# Designing a minibinder for a DUF2187 domain

The target was a DUF2187 domain-containing protein from Lactobacillaceae.

Target sequence: METNFQIGDRVACDKFASMSHDFVGSIERIYENSAVVEIIEHHKDDNVAVTDFHNRTVVSLKHMKKITA

Starting binder sequence: NRRREAMQRLAAKISELFEELGSSDEELARHLEAVRGGSSSAKDRQKFVDALVDYIDAQQSREGASPRQRRLIRLMYRLLIALAEEAAAAEAD

Structure prediction before any mutation:
């Protein structure tokens, strides 16, 4: 899937690794097949994980979609 | 510093679980050793992030993961976060 992601994009992210639910983030850094995202919205069950990660996570580009507003 | 020491400890724990599980991923082993030894470059760490993400993605598609496999994935994810924090700190300099 070809999607042009840019730093600052809002993205809907599928649950991944220690994130038990889907979440919304803002792209902070882009690598070849993954991105570092700042977590903006998350399910309450992920509160501990988000706090442990200082509101930052890494997600595969395959598992995120831009939120066009 | 404390961030690098934490990454080195995580890499060591991940390496132990790799050996216990009989893992044979040479690329990840190379990256883990570079972090453990403190010799990884910023570019190598970016490639390590991609390799870890690919590994975790593949493992999460498997059913019946053992407790040790689940622990390995949790540790790898913590290392991903530490690598991202290190990259952000390095760019602030």
């Amino acid at each position: 899937m070809e999607t042009n992601f840019q730093i600052g994009d809002r993205v809907a992210c599928d649950k991944f690794a220690s994130m038990s639910h889907d979440f919304v983030g803002s792209i902070e850094r882009i690598y070849e097949n993954s991105a570092v995202v700042e977590i903006i919205e998350h399910h309450k069950d992920d509160n501990v994980a988000v706090t442990d990660f200082h509101n930052r996570t890494v997600v595969s580009l395959k598992h995120m979609k831009k939120i066009t507003a | 510093n404390r961030r690098r020491e934490a990454m080195q400890r995580l890499a060591a724990k991940i390496s132990e679980l790799f050996e216990e599980l009989g893992s044979s991923d040479e690329e990840l082993a190379r990256h883990l050793e570079a972090v453990r030894g403190g010799s990884s470059s910023a570019k190598d760490r970016q490639k390590f992030v991609d390799a870890l993400v690919d590994y975790i993605d593949a493992q999460q598609s498997r059913e019946g993961a053992s407790p040790r496999q689940r622990r390995l994935i949790r540790l790898m994810y913590r290392l991903l976060i530490a690598l991202a924090e290190e990259a952000a700190a390095a760019e602030a300099d």

All structures and binding outcomes described here were computed, not measured.

## Helices 3 and 4 along the target's strands and loops

The first variant changed binder Leu80 to Glu and Ala84 to Leu, both in helix 4, and came out far behind in the prediction. The original residues had rested on target Val58 and Val36, respectively, but the variant could not be placed reliably on the target. A charge against a nonpolar strand, or crowding by the larger leucine, may have been responsible.

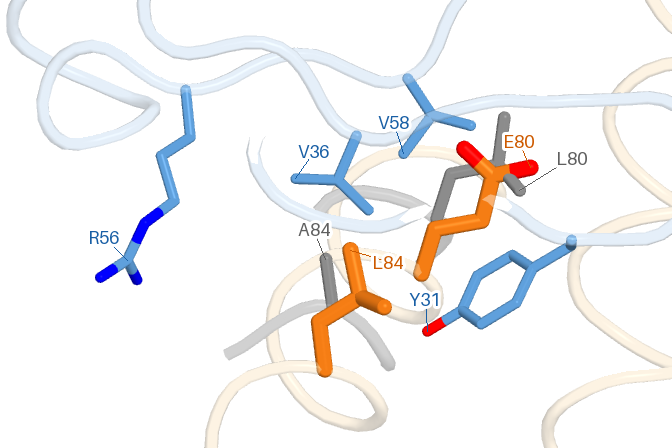
Binder Leu80 to Glu and Ala84 to Leu near target Val36 and Val58, with old side chains gray, new ones orange and target residues blue. Each close-up shows one of several predicted models, with close polar atoms joined by dashes; the discussion ignores those that don't recur across predictions.

In helix 3, Ile56 to Arg with Gln60 to Met was predicted to diminish binding sharply. The arginine still touched target Phe16 and reached the backbone of target Val58, but methionine could not reproduce glutamine's hydrogen bond to the target Ala17 backbone. The binder also shifted, and its Asp50 lost backbone hydrogen bonds to target Glu32 and Asn33, which probably outweighed the new contacts.

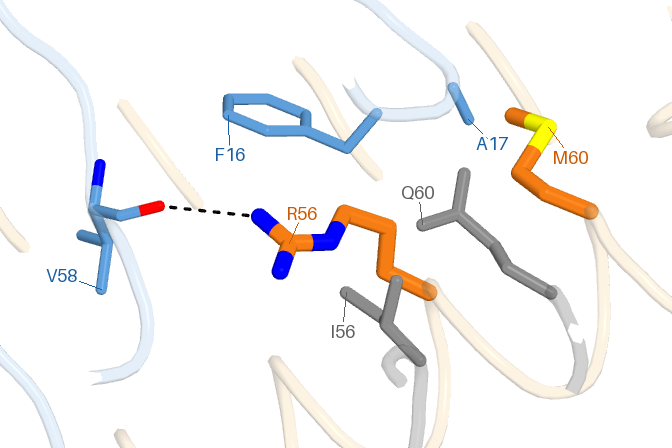
Ile56 to Arg and Gln60 to Met, with target Phe16, Ala17 and Val58.

With Asp50 to Trp in helix 3 and Ala87 to Leu in helix 4, the modelled interface deteriorated severely. No dependable binding arrangement emerged. Ala87 had only grazed the target, whereas Asp50 had hydrogen-bonded to the backbone of target Glu32, Asn33 and Ser34, and to the serine side chain. Tryptophan cannot accept hydrogen bonds as a carboxylate does, making it the likelier culprit.

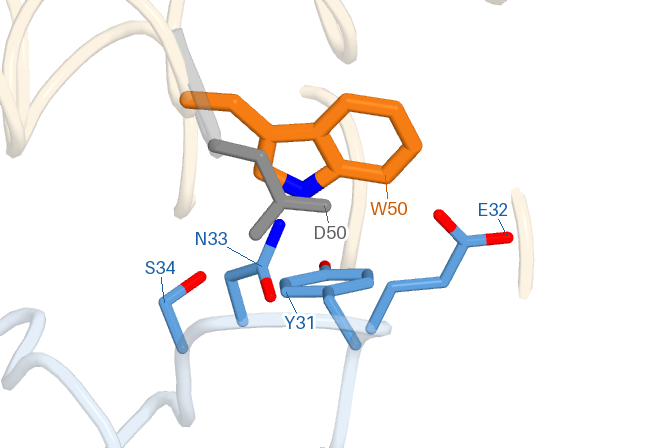
Asp50 to Trp, with target Tyr31, Glu32, Asn33 and Ser34.

## Helix 2 and a binder loop

Changing binder His31 to Tyr in helix 2 and Ser41 to Thr in a loop left the prediction essentially level. Neither position touched the target consistently, before or after. The hydrogen bond from binder Asp54 to target Asn33 disappeared, hinting that it was dispensable. The starting sequence remained the working design.

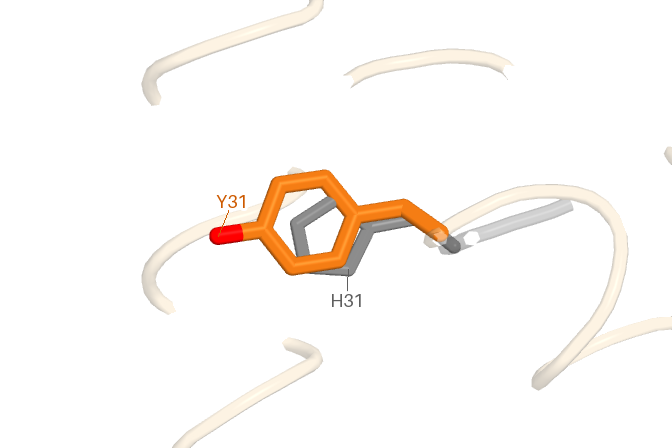
Binder His31 to Tyr, with no target residue near enough to draw.

## The contact faces of helices 3 and 4

Val53 to Phe in helix 3, paired with Ala88 to Glu in helix 4, was greatly inferior by the score. The valine had fitted against target Ser34 and Ser60, and the alanine had skirted target Glu28, Arg29 and Arg56. The model found no convincing placement for the variant, perhaps because an aromatic ring exceeded the room available to valine.

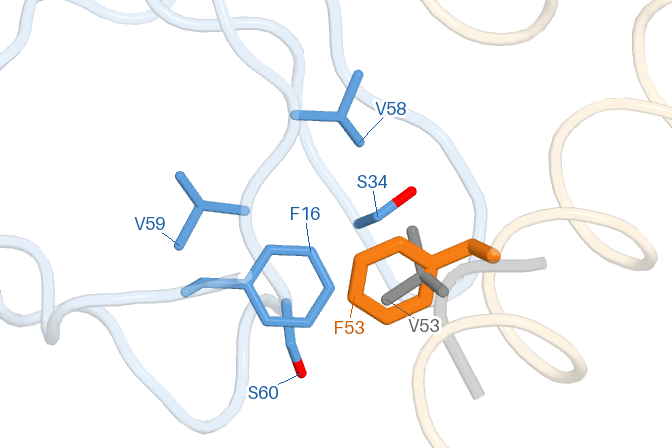
Val53 to Phe, with target Phe16, Ser34, Val58 and Ser60.

The next variant, Gln46 to Trp and Gln60 to Trp in helix 3, also fell far behind in the prediction. Position 46 stayed against target Tyr31. Binder Trp60 spread over target Lys15, Phe16 and Ala17 but lacked the hydrogen bond to the Ala17 backbone. Broader contact apparently did not compensate for losing a well-placed polar group.

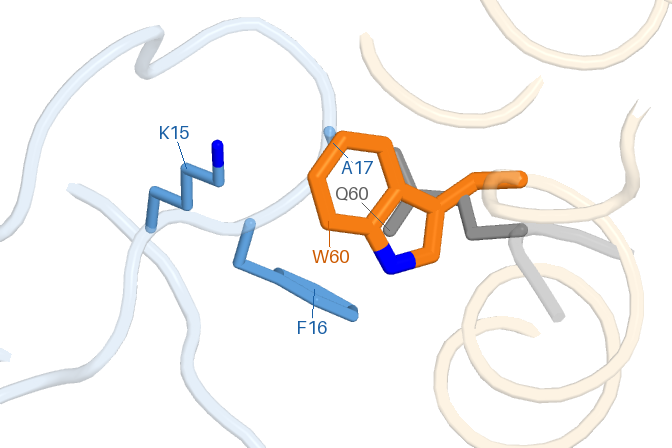
Gln60 to Trp, with target Lys15, Phe16 and Ala17.

A large drop in predicted binding followed Asp57 to Pro in helix 3 and Glu85 to Leu in helix 4. Asp57 had formed a salt bridge with target Lys62 and a hydrogen bond with target His63; proline merely touched target Phe16, and it also tends to disrupt helices. Position 85 exchanged a hydrogen bond to target His54 for packing against target Arg56.

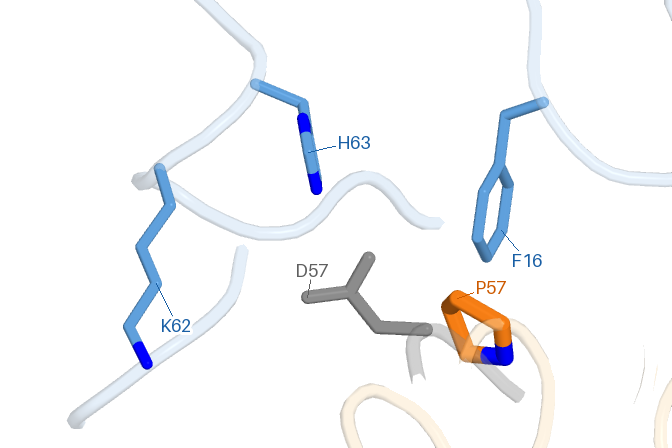
Asp57 to Pro, with target Phe16, Lys62 and His63.

The modelled interface deteriorated greatly with Leu80 to Gln and Ala84 to Met in helix 4. Glutamine still lay on target Val58, and methionine reached both target Val36 and Val58. The contacts persisted, but their chemistry changed: an amide against valine is probably a poor replacement for leucine, and methionine may have crowded the patch.

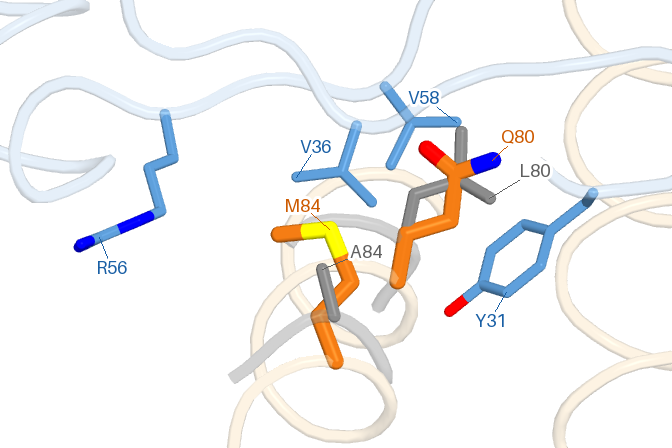
Leu80 to Gln and Ala84 to Met, with target Val36 and Val58.

Leu80 to Phe with Ala87 to Val, in the same helix, proved far inferior by the score. The ring extended position 80's reach from target Val58 to Val36, while position 87 remained marginal. Binder Asp57 stopped packing against target His63. These contacts did not readily explain so large a decline, though shape may matter as much as hydrophobicity here.

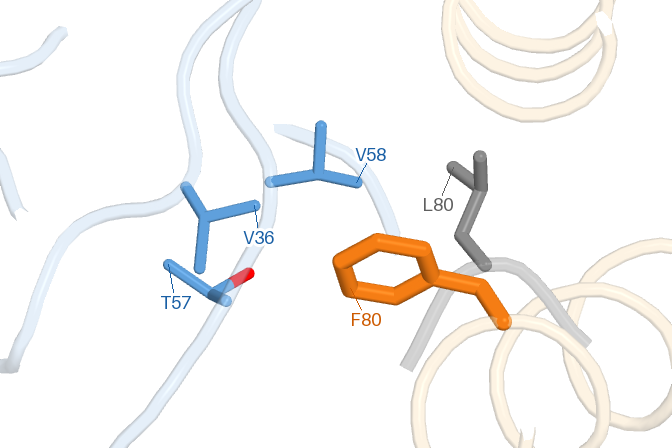
Leu80 to Phe, with target Val36, Thr57 and Val58.

Asp50 to His in helix 3 and Ala84 to Glu in helix 4 came out behind in the prediction. Histidine stayed against target Glu32 and Asn33, but a backbone hydrogen bond with Asn33 replaced aspartate's network. Glutamate brought a charge up to target Val36. Either cost could have outweighed removing the like-charge pairing of binder Asp50 with target Glu32.

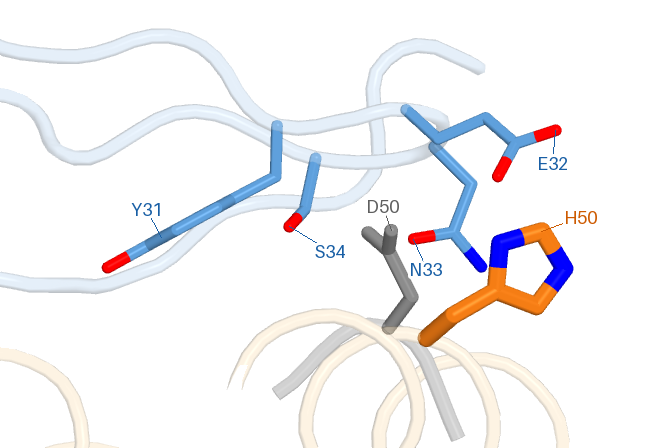
Asp50 to His, with target Glu32, Asn33 and Ser34.

Together, Gln46 to Leu and Asp54 to Gly in helix 3 were predicted to diminish binding. Leucine kept the contact with target Tyr31, while glycine gave up the hydrogen bond to target Asn33. Since that bond had vanished harmlessly before, glycine's tendency to loosen helices was a plausible alternative cause. Binder Ala84 also lost contact with target Val36.

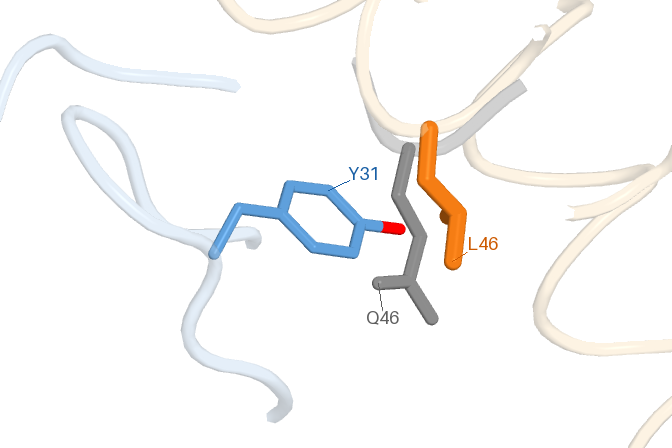
Gln46 to Leu, with target Tyr31.

Val49 to Asn in helix 3, combined with Arg78 to Tyr in helix 4, was inferior by the score. Asparagine stayed on target Tyr31 and added a hydrogen bond to target Ser34. Tyrosine met target Phe53, where arginine had only brushed target Asp52. The added contacts did not explain the result, although asparagine may suit an aromatic neighbour less well than valine does.

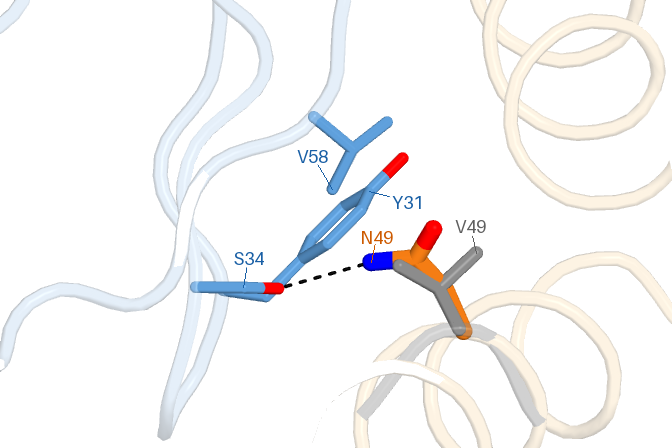
Val49 to Asn, with target Tyr31, Ser34 and Val58.

## Around target Phe16 and Phe53

With Tyr77 to Met and Arg78 to His in helix 4, the modelled interface improved. Tyrosine had touched target Phe16, Ala17, Ser18 and Phe53 and hydrogen-bonded to Thr57. Methionine instead lay against target Ala17, Phe53, Thr57 and Val58, and histidine also met Phe53. Binder Val53 and Asp57 gained contact with target Phe16, suggesting that removing the tyrosine ring let helix 3 settle closer. Both substitutions entered the working design, their separate contributions unknown.

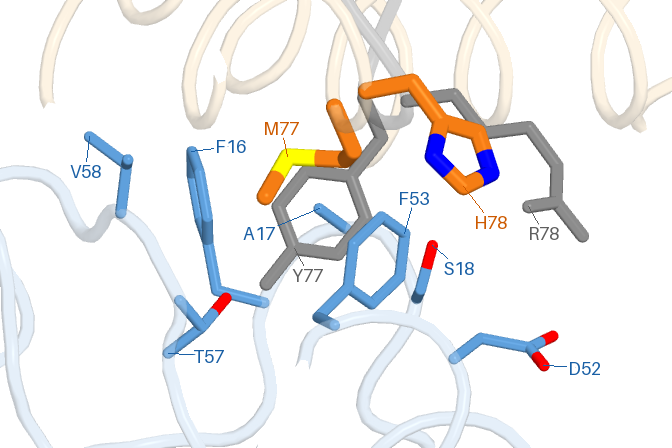
Tyr77 to Met and Arg78 to His, with target Phe16, Ala17, Phe53, Thr57 and Val58.

Against this new working design, Ile56 to Leu and Asp57 to Arg in helix 3 came out far behind in the prediction. The binder no longer had a reliable modelled position. Ile56 had covered target Phe16 and Ala17, and Asp57 had paired with target Lys62 and His63. Reversing the charge beside a lysine seemed more damaging than exchanging similar hydrocarbon side chains, though neither was tested alone.

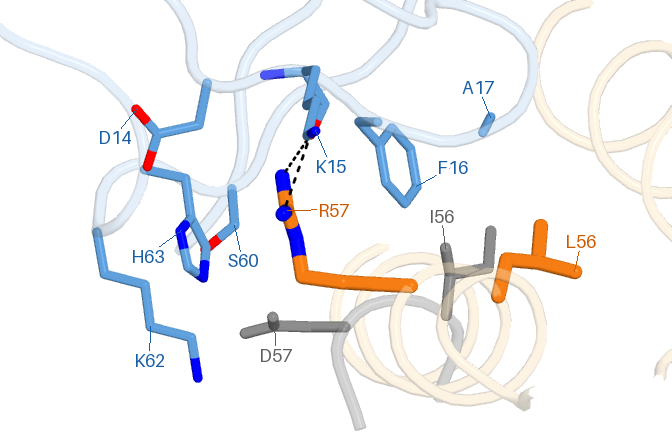
Ile56 to Leu and Asp57 to Arg, with target Phe16, Ala17, Lys62 and His63.

Met77 to Asp and Glu91 to Asp, both in helix 4, made no appreciable difference to the prediction and were not kept. Binder Asp77 retained contact with target Ala17 and Phe53, and its new hydrogen bonds to target Ser18 may have offset lost packing on Thr57 and Val58. The shorter acid at position 91 preserved the salt bridge to target Arg29.

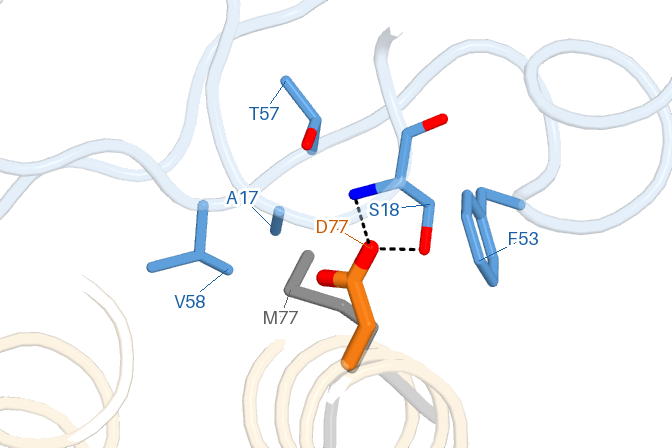
Met77 to Asp, with target Ala17, Ser18, Phe53, Thr57 and Val58.

The modelled interface deteriorated with His78 to Arg and Leu80 to Ala in helix 4. The restored arginine traded packing on target Phe53 for a salt bridge with target Asp52, and alanine scarcely reached target Val58. The ion pair apparently could not repay the nonpolar contact lost.

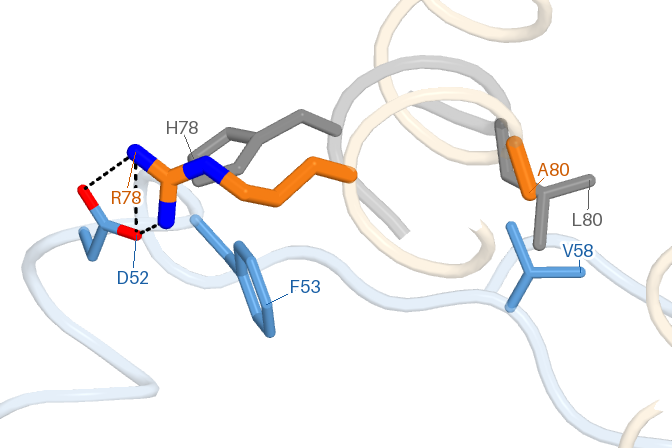
His78 to Arg and Leu80 to Ala, with target Asp52, Phe53 and Val58.

Gln46 to Asp in helix 3 and Met77 to Thr in helix 4 were predicted to boost binding. Aspartate stayed against target Tyr31, while threonine kept only target Phe53 among methionine's partners. Binder Arg74 now also met Phe53, and binder His78 reached target Asp52. The smaller threonine may have let its neighbours approach, but the gain belonged to the pair, and both joined the working design.

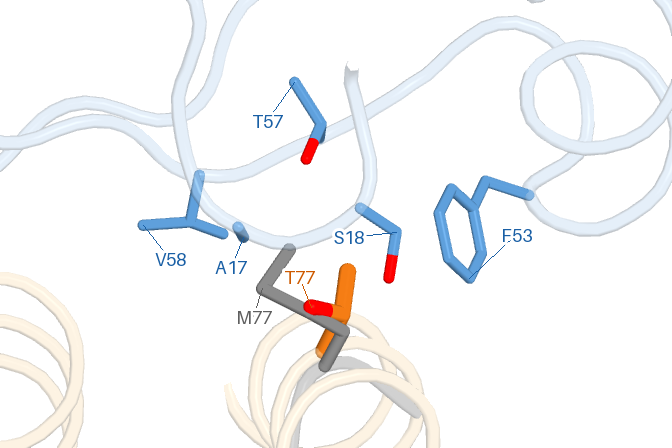
Met77 to Thr, with target Ala17, Ser18, Phe53, Thr57 and Val58.

Val53 to Ile in helix 3 with Glu85 to Ile in helix 4 was far inferior by the score. Binder Ile53 added target Val58 to valine's partners, Phe16, Ser34 and Ser60, while position 85 lost its faint contact with target Arg56. Binder Asp50 lost its backbone hydrogen bonds to target Glu32 and Asn33, suggesting that even slightly more bulk, one helical turn away, could dislodge it.

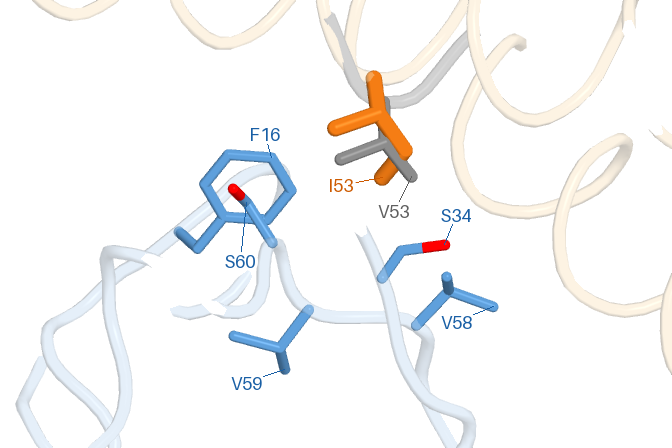
Val53 to Ile, with target Phe16, Ser34, Val58 and Ser60.

Leu52 to Ser in helix 3 and Thr77 to His in helix 4 came out behind in the prediction. Histidine hydrogen-bonded to target Ser18, Thr57 and the Val58 backbone, but left Phe53, as did binder Arg74. Position 52 had no consistent target contact in either form, so serine may instead have weakened the binder's own fold.

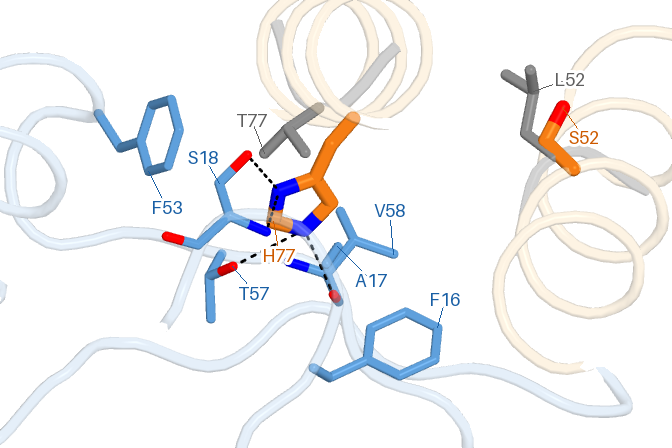
Leu52 to Ser and Thr77 to His, with target Ser18, Phe53, Thr57 and Val58.

## The complete interface

The best design carried Gln46 to Asp, Tyr77 to Thr and Arg78 to His. It came out far ahead of the start in the prediction, with a confidently modelled interface.

Final binder sequence: NRRREAMQRLAAKISELFEELGSSDEELARHLEAVRGGSSSAKDRDKFVDALVDYIDAQQSREGASPRQRRLIRLMTHLLIALAEEAAAAEAD

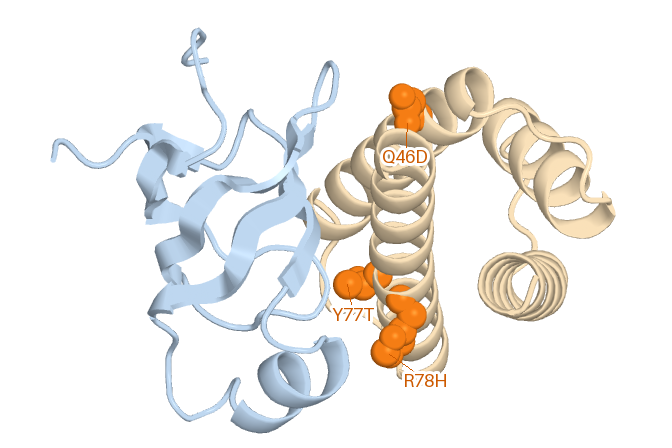
The final complex, with the target pale blue, the binder pale orange and side chains differing from the start as orange spheres.

Because substitutions came in pairs, preferences at single positions remained inferences. In helix 3, the predictions favored Asp50 against the target's Glu32 to Ser34 backbone, Asp57 beside target Lys62 and His63, and Gln60 bonding to the target Ala17 backbone. Around these polar anchors they favored compact Val53 and nonpolar Ile56 on target Phe16, with Asp46 and Val49 against target Tyr31.

In helix 4, they favored Leu80 on target Val58, a small Ala84, and Arg74, Thr77, His78 and Ile81 gathered around target Phe53. Position 77 accepted varied chemistry, and either acid at position 91 reached target Arg29.

The predictions argued against extra bulk at binder positions 53 and 84, replacing Leu80, removing the polar anchors, and putting proline or glycine into helix 3. They favored a close fit that preserved those anchors over simply adding contacts.